# A minibinder on the sheet of an Arm DNA-binding domain

The binder covers a surface of β-strands and adjoining loops on an Arm DNA-binding domain-containing protein from Pseudomonadota. Aromatic and aliphatic side chains lie across this face, interspersed with lysine and arginine.

Target sequence: MRLTDIAVKNAKPSEKPTKISDGKGLYLLVHPNGSKYWQAAYRFDGKQKVYSIGTYPAVSLAEARTSLLEMKSLLASGIDPLQQKRL

Starting binder, 93 residues: QKFLELVKKFIELVKKYAEKEGYKNPKADIEPEDGELSIMFYASYKGGLVWFNIFLDEDDENDIQREIENFEKDPDEIIEQFEEMLEFIKKNQ

The predicted pose of the binder on its target:
Amino acid sequence: MRLTDIAVKNAKPSEKPTKISDGKGLYLLVHPNGSKYWQAAYRFDGKQKVYSIGTYPAVSLAEARTSLLEMKSLLASGIDPLQQKRL
Amino acid sequence: QKFLELVKKFIELVKKYAEKEGYKNPKADIEPEDGELSIMFYASYKGGLVWFNIFLDEDDENDIQREIENFEKDPDEIIEQFEEMLEFIKKNQ
């Protein structure tokens, strides 16, 4: 099920962390303190890993989806996105 | 079933290891996710919340077996994911 901009804006915190999936491994993590984090789950070398994209609203839903595609491009090239440094 | 028994075993293994490594009150929530099963592990470390999500294919009994085997071979991989989370939170604070 895909998120909408309204769903992201209106996501409410609870007593424990929760996640709301956008599909293709992308999800919004809602921290109990109200912070919202964009993350993407993937596999590399048979191991599950989580790539952290950024925080909402600094990173919009559209921007998070673009970052997911960039991450998947690295995976298609045999590169682990976590090991890819910004430098 | 065997799948759910293995998931429960995996959760207990990870929780025990996290406690051993200094993470407080480790917990796991299980959620169905559009043909998958997700497990969110979360705990307290140095006063902050850390978490890690694992996704399993409900139709592949070998998927959970592989996760258990990976954990037994290198349990510190889970700790590395928590550390990445801590660094990410710090950068985006």

The binder meets this surface with three strands and its second and third helices. All structures and effects described here come from computation, and none from experiment. Each trial mutates the best design so far, and its mutations are kept only if the result ranks higher.

## The binder's strands and the target's loops

Trial 1 pairs Tyr42Val with Leu49His, and predicted affinity decreases. On the second strand, Tyr42 covers target Lys16 and Pro17, while valine reaches only the proline. On the third, Leu49 rests against target Pro17, His31 and Pro32, which histidine merely grazes. Either loss of packing could be responsible.

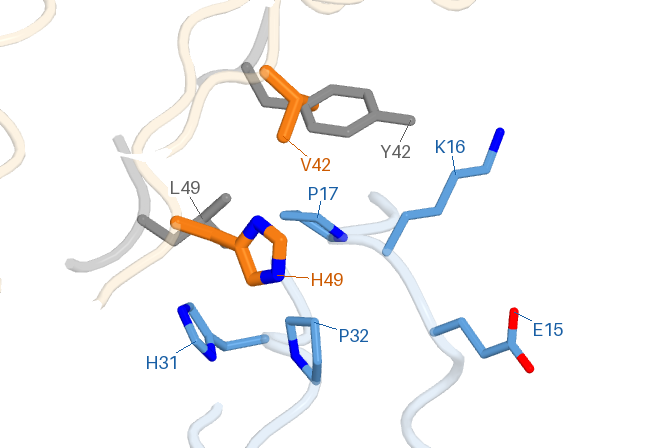
Leu49His and Tyr42Val near target Lys16, Pro17, His31 and Pro32, with old side chains gray, new ones orange and target residues blue. The close-ups each come from a single predicted structure, whose polar contacts are dashed; the text follows the consensus of the predictions, so the two can differ.

In trial 2, Glu33Tyr and Phe88His are predicted to impair binding. Glu33, on the first strand, forms a salt bridge with target Lys19 and a hydrogen bond with Ser21; tyrosine replaces both with packing. On the third helix, His88 keeps phenylalanine's contacts with target Ser52 and Gly54 but loses Tyr37. The two costs cannot be separated.

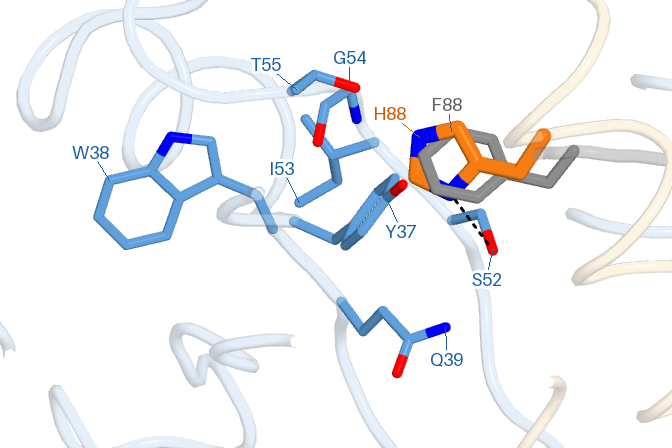
Phe88His beside target Tyr37, Ser52 and Gly54.

Asp29Glu and Phe55Asn, in trial 3, leave predicted affinity about the same. The longer acid on the first strand preserves the salt bridge to target Lys16. On the third strand, Asn55 gives up packing against target Lys19, Tyr27 and Ala41, but its backbone still hydrogen-bonds to Arg43 and Gln48. Those bonds may matter more than the ring.

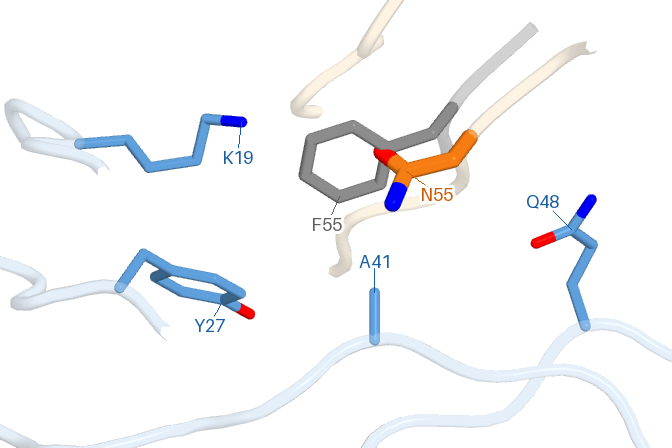
Phe55Asn near target Lys19, Tyr27, Ala41 and Gln48.

Trial 4 introduces Asp29Gln and Glu77Asp, with little effect on predicted binding. Gln29 trades the salt bridge with target Lys16 for a hydrogen bond to the backbone of Pro17, possibly an even exchange. On the third helix, the shorter Asp77 still pairs with target Lys47.

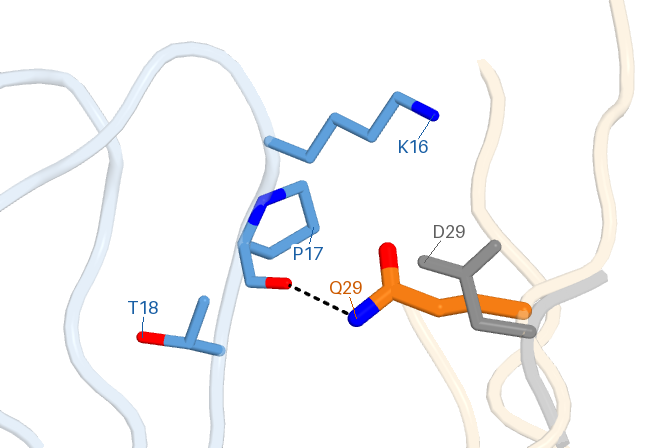
Asp29Gln beside target Lys16, Pro17 and Thr18.

With Leu49Gln alone, the design in trial 5 is predicted to bind more weakly. Glutamine makes a backbone hydrogen bond to target His31 but abandons leucine's packing on Pro17, His31 and Pro32. Proline rings offer nonpolar surface, which a polar amide probably complements poorly.

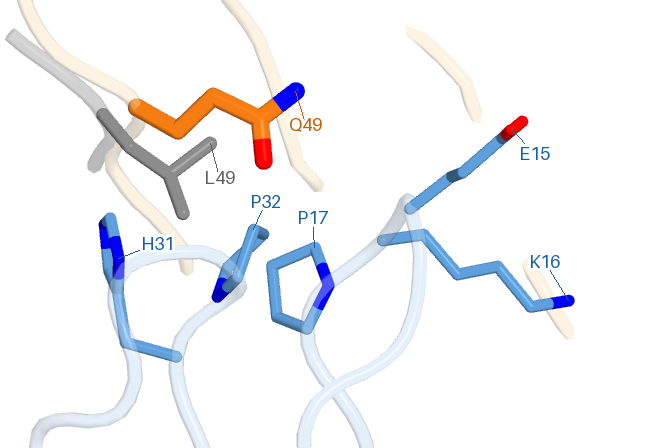
Leu49Gln among target Pro17, His31 and Pro32.

## Around target Lys19 and Gln48

Trial 6 combines Glu31Ala and Met85Phe, which are predicted to destabilize the complex. Alanine removes the first-strand salt bridge between binder Glu31 and target Lys19. On the third helix, Met85 only brushes target Gln39 and Ser52, and phenylalanine just skims Gln39. The lost charge pair or the poorly used bulk could explain the result.

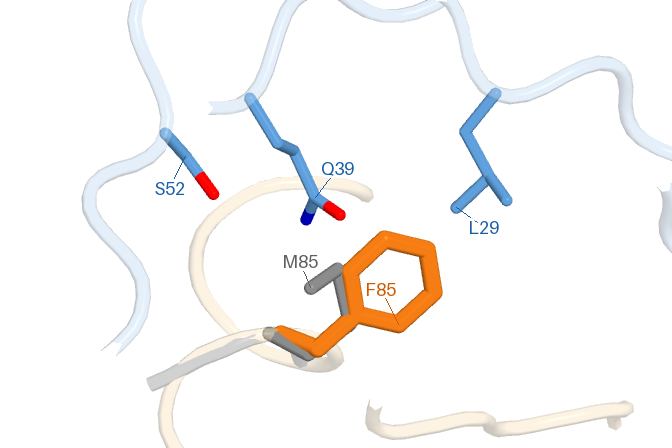
Met85Phe near target Leu29, Gln39 and Ser52.

Met40Ile and Ile54Asn make the design in trial 7 less likely to bind, by the model. Flexible Met40 stretches from the second strand across target Pro17, Thr18, Lys19 and Leu29, whereas the shorter, branched isoleucine makes only glancing contact. On the third strand, Asn54 loses most of isoleucine's packing on target Gln48. Binder Glu31 also loses its salt bridge.

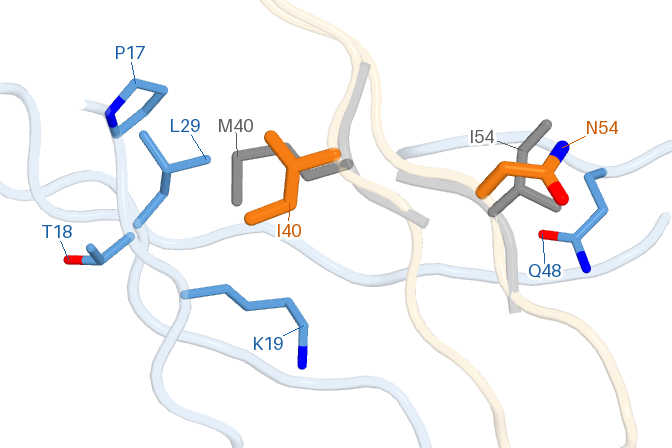
Met40Ile and Ile54Asn with target Pro17, Thr18, Lys19, Leu29 and Gln48.

Trial 8 tests Phe55Tyr with Phe88Lys, and predicted affinity falls. Tyr55 retains the backbone hydrogen bonds and the packing on target Ala41, but leaves Lys19 and Tyr27. Lys88 keeps target Ser52 while losing Tyr37 and Gly54. As in trial 2, a polar replacement at 88 accompanies a decline, suggesting that phenylalanine suits this patch.

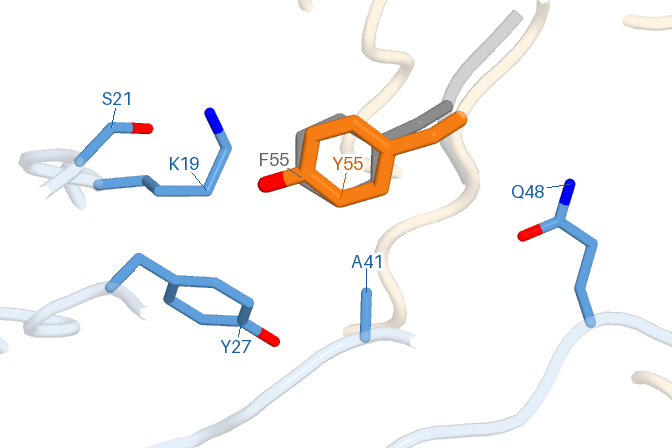
Phe55Tyr near target Lys19, Tyr27, Ala41 and Gln48.

In trial 9, Glu33Asp and Leu56Glu are predicted to impair binding severely. Asp33 preserves the bonds to target Lys19 and Ser21, though neighboring binder Glu31 loses its salt bridge. Leu56, on the third strand, scarcely reaches target Gln48, and glutamate makes no lasting contact. These changes hardly explain so large a drop; the new charge may disturb the binder's own packing.

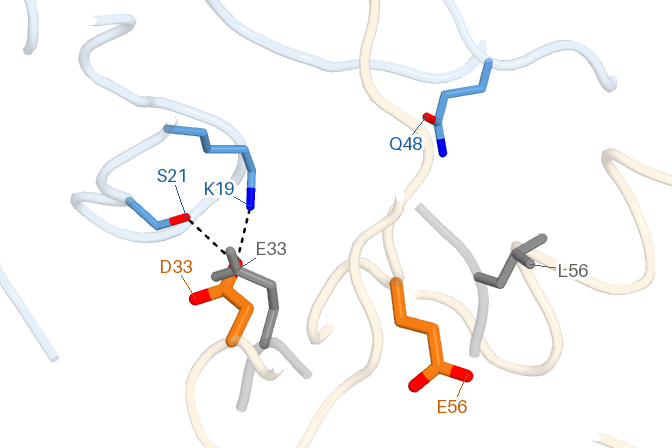
Glu33Asp and Leu56Glu with target Lys19, Ser21 and Gln48.

## The middle of the binder's sheet

Trial 10 makes the single mutation Asn53Val, and predicted affinity increases. On the third strand, asparagine packs against target Lys19 and Tyr27 and hydrogen-bonds to the tyrosine. Valine keeps the packing without that bond. A small nonpolar group plausibly fits better against the ring and lysine's hydrocarbon stem, and valine also favors strands. This becomes the best design so far.

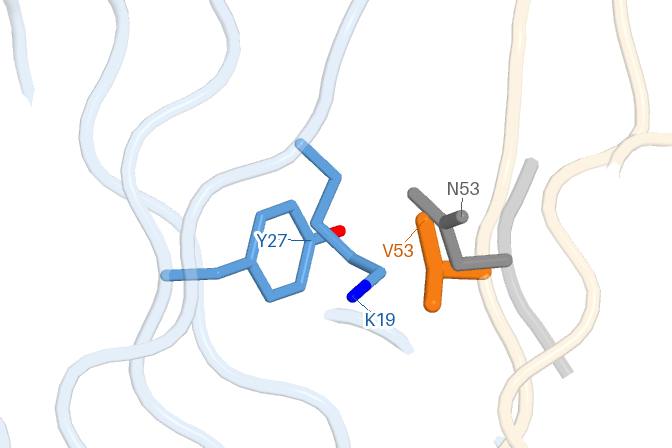
Asn53Val beside target Lys19 and Tyr27.

Val53Trp with Ile54Asn, in trial 11, is predicted to bind far more weakly. Tryptophan extends valine's contacts to target Leu29 and Val50, while Asn54 still lies against Gln48, so lost packing is no ready explanation. The large ring may crowd the site, although Ile54Asn also features in the decline of trial 7.

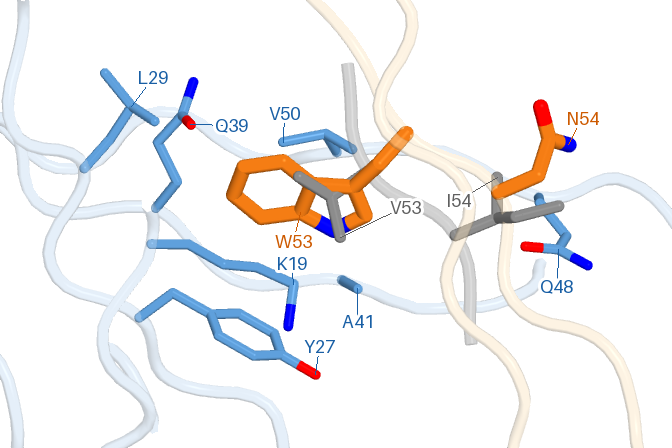
Val53Trp and Ile54Asn with target Lys19, Tyr27, Leu29, Gln48 and Val50.

Trial 12 brings Met40Phe and Phe55Gln, and predicted binding holds steady. In the best design so far, Met40 touches target Pro17 and Thr18; phenylalanine instead spans Pro17, Lys19 and Leu29. Gln55 retains contact with target Ala41 and the backbone bonds to Arg43 and Gln48, again suggesting that a ring at 55 is optional.

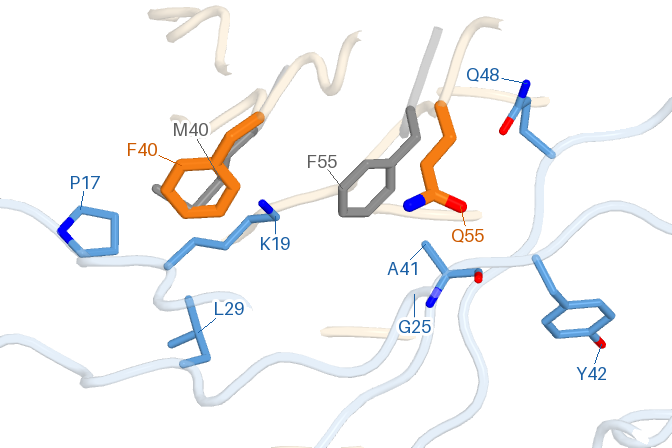
Phe55Gln and Met40Phe with target Pro17, Lys19, Leu29, Ala41 and Gln48.

## The binder's helices and the neighboring strand

Met85Asn, in trial 13, has no clear effect on predicted affinity. Methionine now packs against target Gln39, and asparagine substitutes a hydrogen bond to it. The target's amide appears to accept either kind of partner. The mutation is not kept.

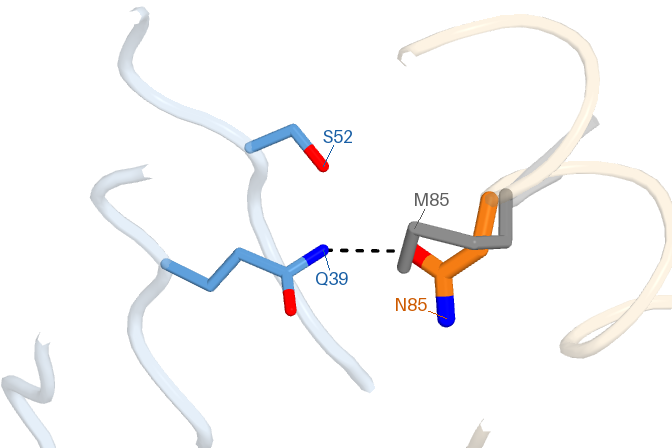
Met85Asn near target Gln39 and Ser52.

In trial 14, Glu31Arg and Glu77Trp leave the complex about as stable in the model. Arg31 loses the salt bridge to target Lys19. Trp77 leaves target Lys47 to pack on Gln48 and hydrogen-bond to its backbone, while binder Asp74 takes over the pairing with Lys47. Compensation is possible, but the result suggests that the Glu31 bridge lost in trial 6 is not essential.

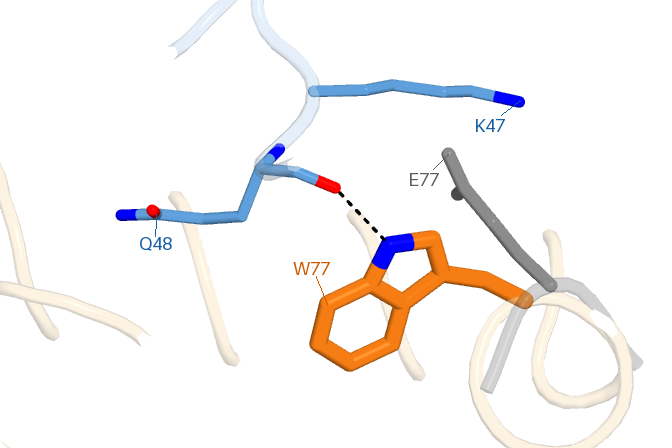
Glu77Trp beside target Lys47 and Gln48.

Trial 15 joins Leu49Ile to Met85Asn, and the design is predicted to bind more tightly. Ile49 keeps leucine's packing on target Pro17 and Pro32, and exchanges packing on His31 for a backbone hydrogen bond. Asn85 again bonds to target Gln39. Since Met85Asn alone is neutral, isoleucine probably drives the gain, alone or in concert with it. Unlike glutamine in trial 5, it makes the backbone bond while still covering the prolines. Both mutations are carried forward.

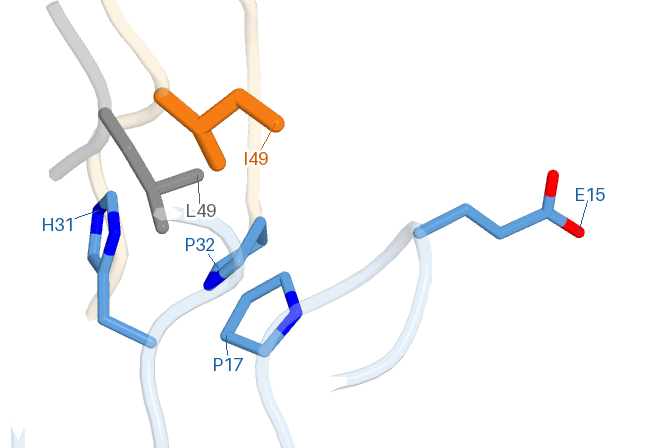
Leu49Ile among target Pro17, His31 and Pro32.

Trial 16 reverses a charge on the second helix with Glu72Lys, and predicted affinity is essentially unchanged. Neither side chain makes steady contact with the target, which probably explains the indifference.

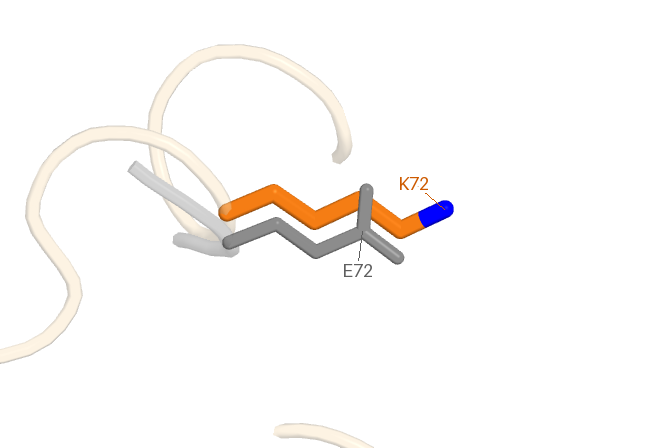
Glu72Lys, with no target residue close enough to be drawn.

Glu77Gln, in trial 17, makes the design neither more nor less likely to bind, by the model. Glutamine still lies against target Lys47 but cannot form glutamate's salt bridge. Together with the aspartate and tryptophan variants, this suggests that the charge pair contributes little.

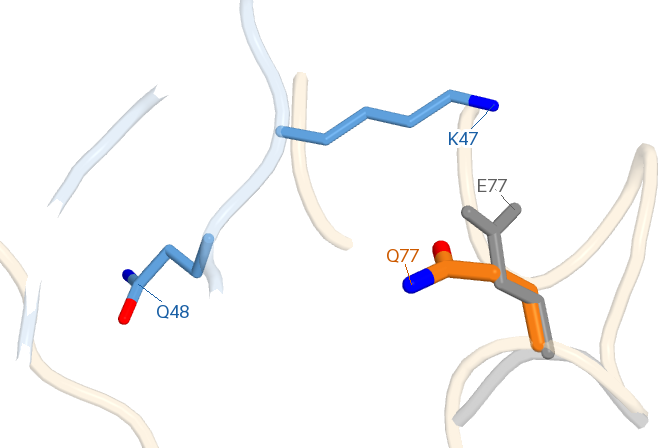
Glu77Gln beside target Lys47 and Gln48.

In trial 18, Phe55Tyr and Gln81Met are predicted to stabilize the complex. Tyr55 keeps its backbone bonds and target Ala41, trading Lys19 and Tyr27 for Gly25. On the third helix, Gln81 hardly meets target Val50, whereas methionine packs on both Lys49 and Val50. That added nonpolar contact is an attractive explanation, especially as Phe55Tyr appears in the decline of trial 8, but neither mutation is tested alone. Both enter the best design so far.

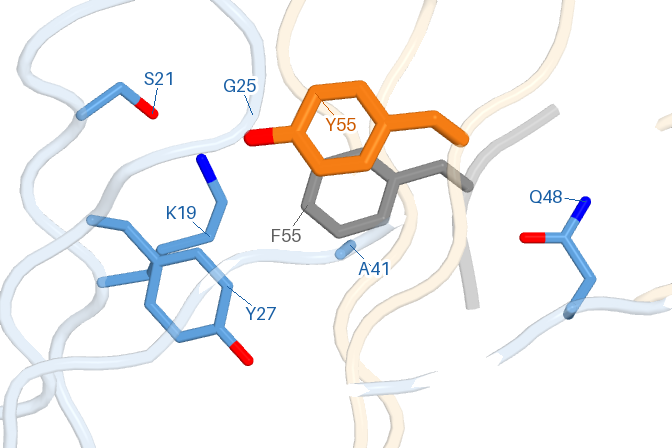
Phe55Tyr near target Lys19, Gly25, Tyr27, Ala41 and Gln48.

Trial 19 applies Asp74Met and Glu84Gln, and predicted binding stays level. In a binder loop, Asp74 has no steady partner, and methionine only brushes target Lys47. On the third helix, position 84 goes from skimming target Val50 and Arg86 to skimming Val50 and Leu82. Both positions seem too peripheral to matter much.

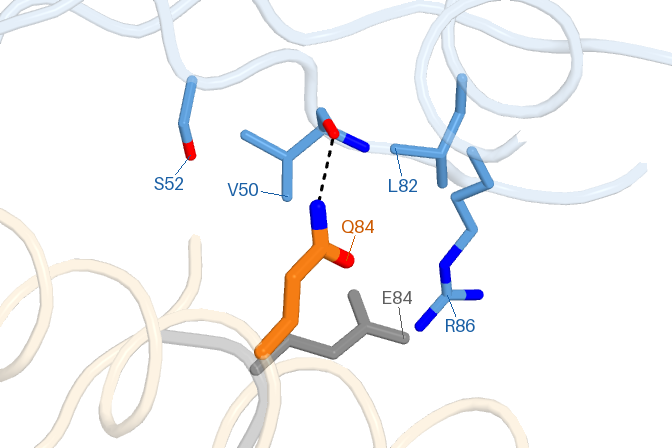
Glu84Gln near target Val50, Ser52, Leu82 and Arg86.

## The interface as a whole

The best design overall comes from trial 18 and carries Leu49Ile, Asn53Val, Phe55Tyr, Gln81Met and Met85Asn. It is predicted to bind much more tightly than the starting design, and its interface is modelled with confidence.

Final binder: QKFLELVKKFIELVKKYAEKEGYKNPKADIEPEDGELSIMFYASYKGGIVWFVIYLDEDDENDIQREIENFEKDPDEIIEMFEENLEFIKKNQ

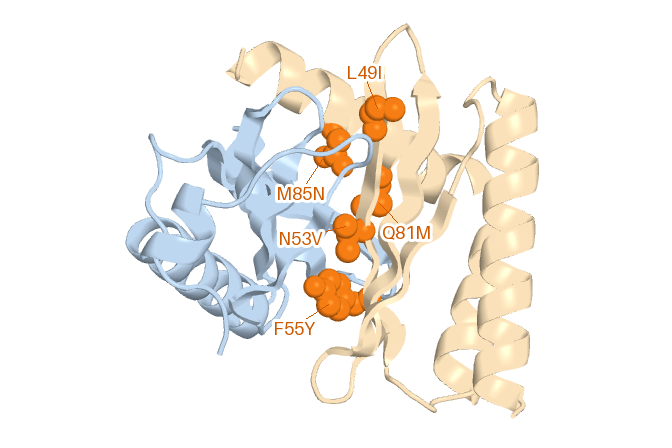
The final complex, with the target pale blue, the binder pale orange and side chains that differ from the start as orange spheres.

The predictions favor compact, branched, nonpolar side chains on the binder's third strand: isoleucine at 49 against target Pro17 and Pro32, and valine at 53 against Lys19 and Tyr27. Between them, binder Trp51 covers target Leu29, His31, Tyr37 and Gln39, though it is never varied. Position 55 tolerates several side chains, all preserving backbone bonds to target Arg43 and Gln48.

On the third helix, the favored combination has methionine at 81 over target Lys49 and Val50, asparagine or methionine at 85 beside Gln39, and phenylalanine at 88 against Tyr37, Ser52 and Gly54. The model also supports keeping an acid at binder position 33 for target Lys19, and Tyr42 over Lys16 and Pro17, though the evidence comes from paired mutations. The salt bridges from binder positions 29, 31 and 77 appear replaceable.

The clearest thing to avoid, by these predictions, is a polar side chain at binder position 49. Tryptophan at 53, asparagine at 54, glutamate at 56, and histidine or lysine at 88 are also suspect, although each is tested only alongside another mutation.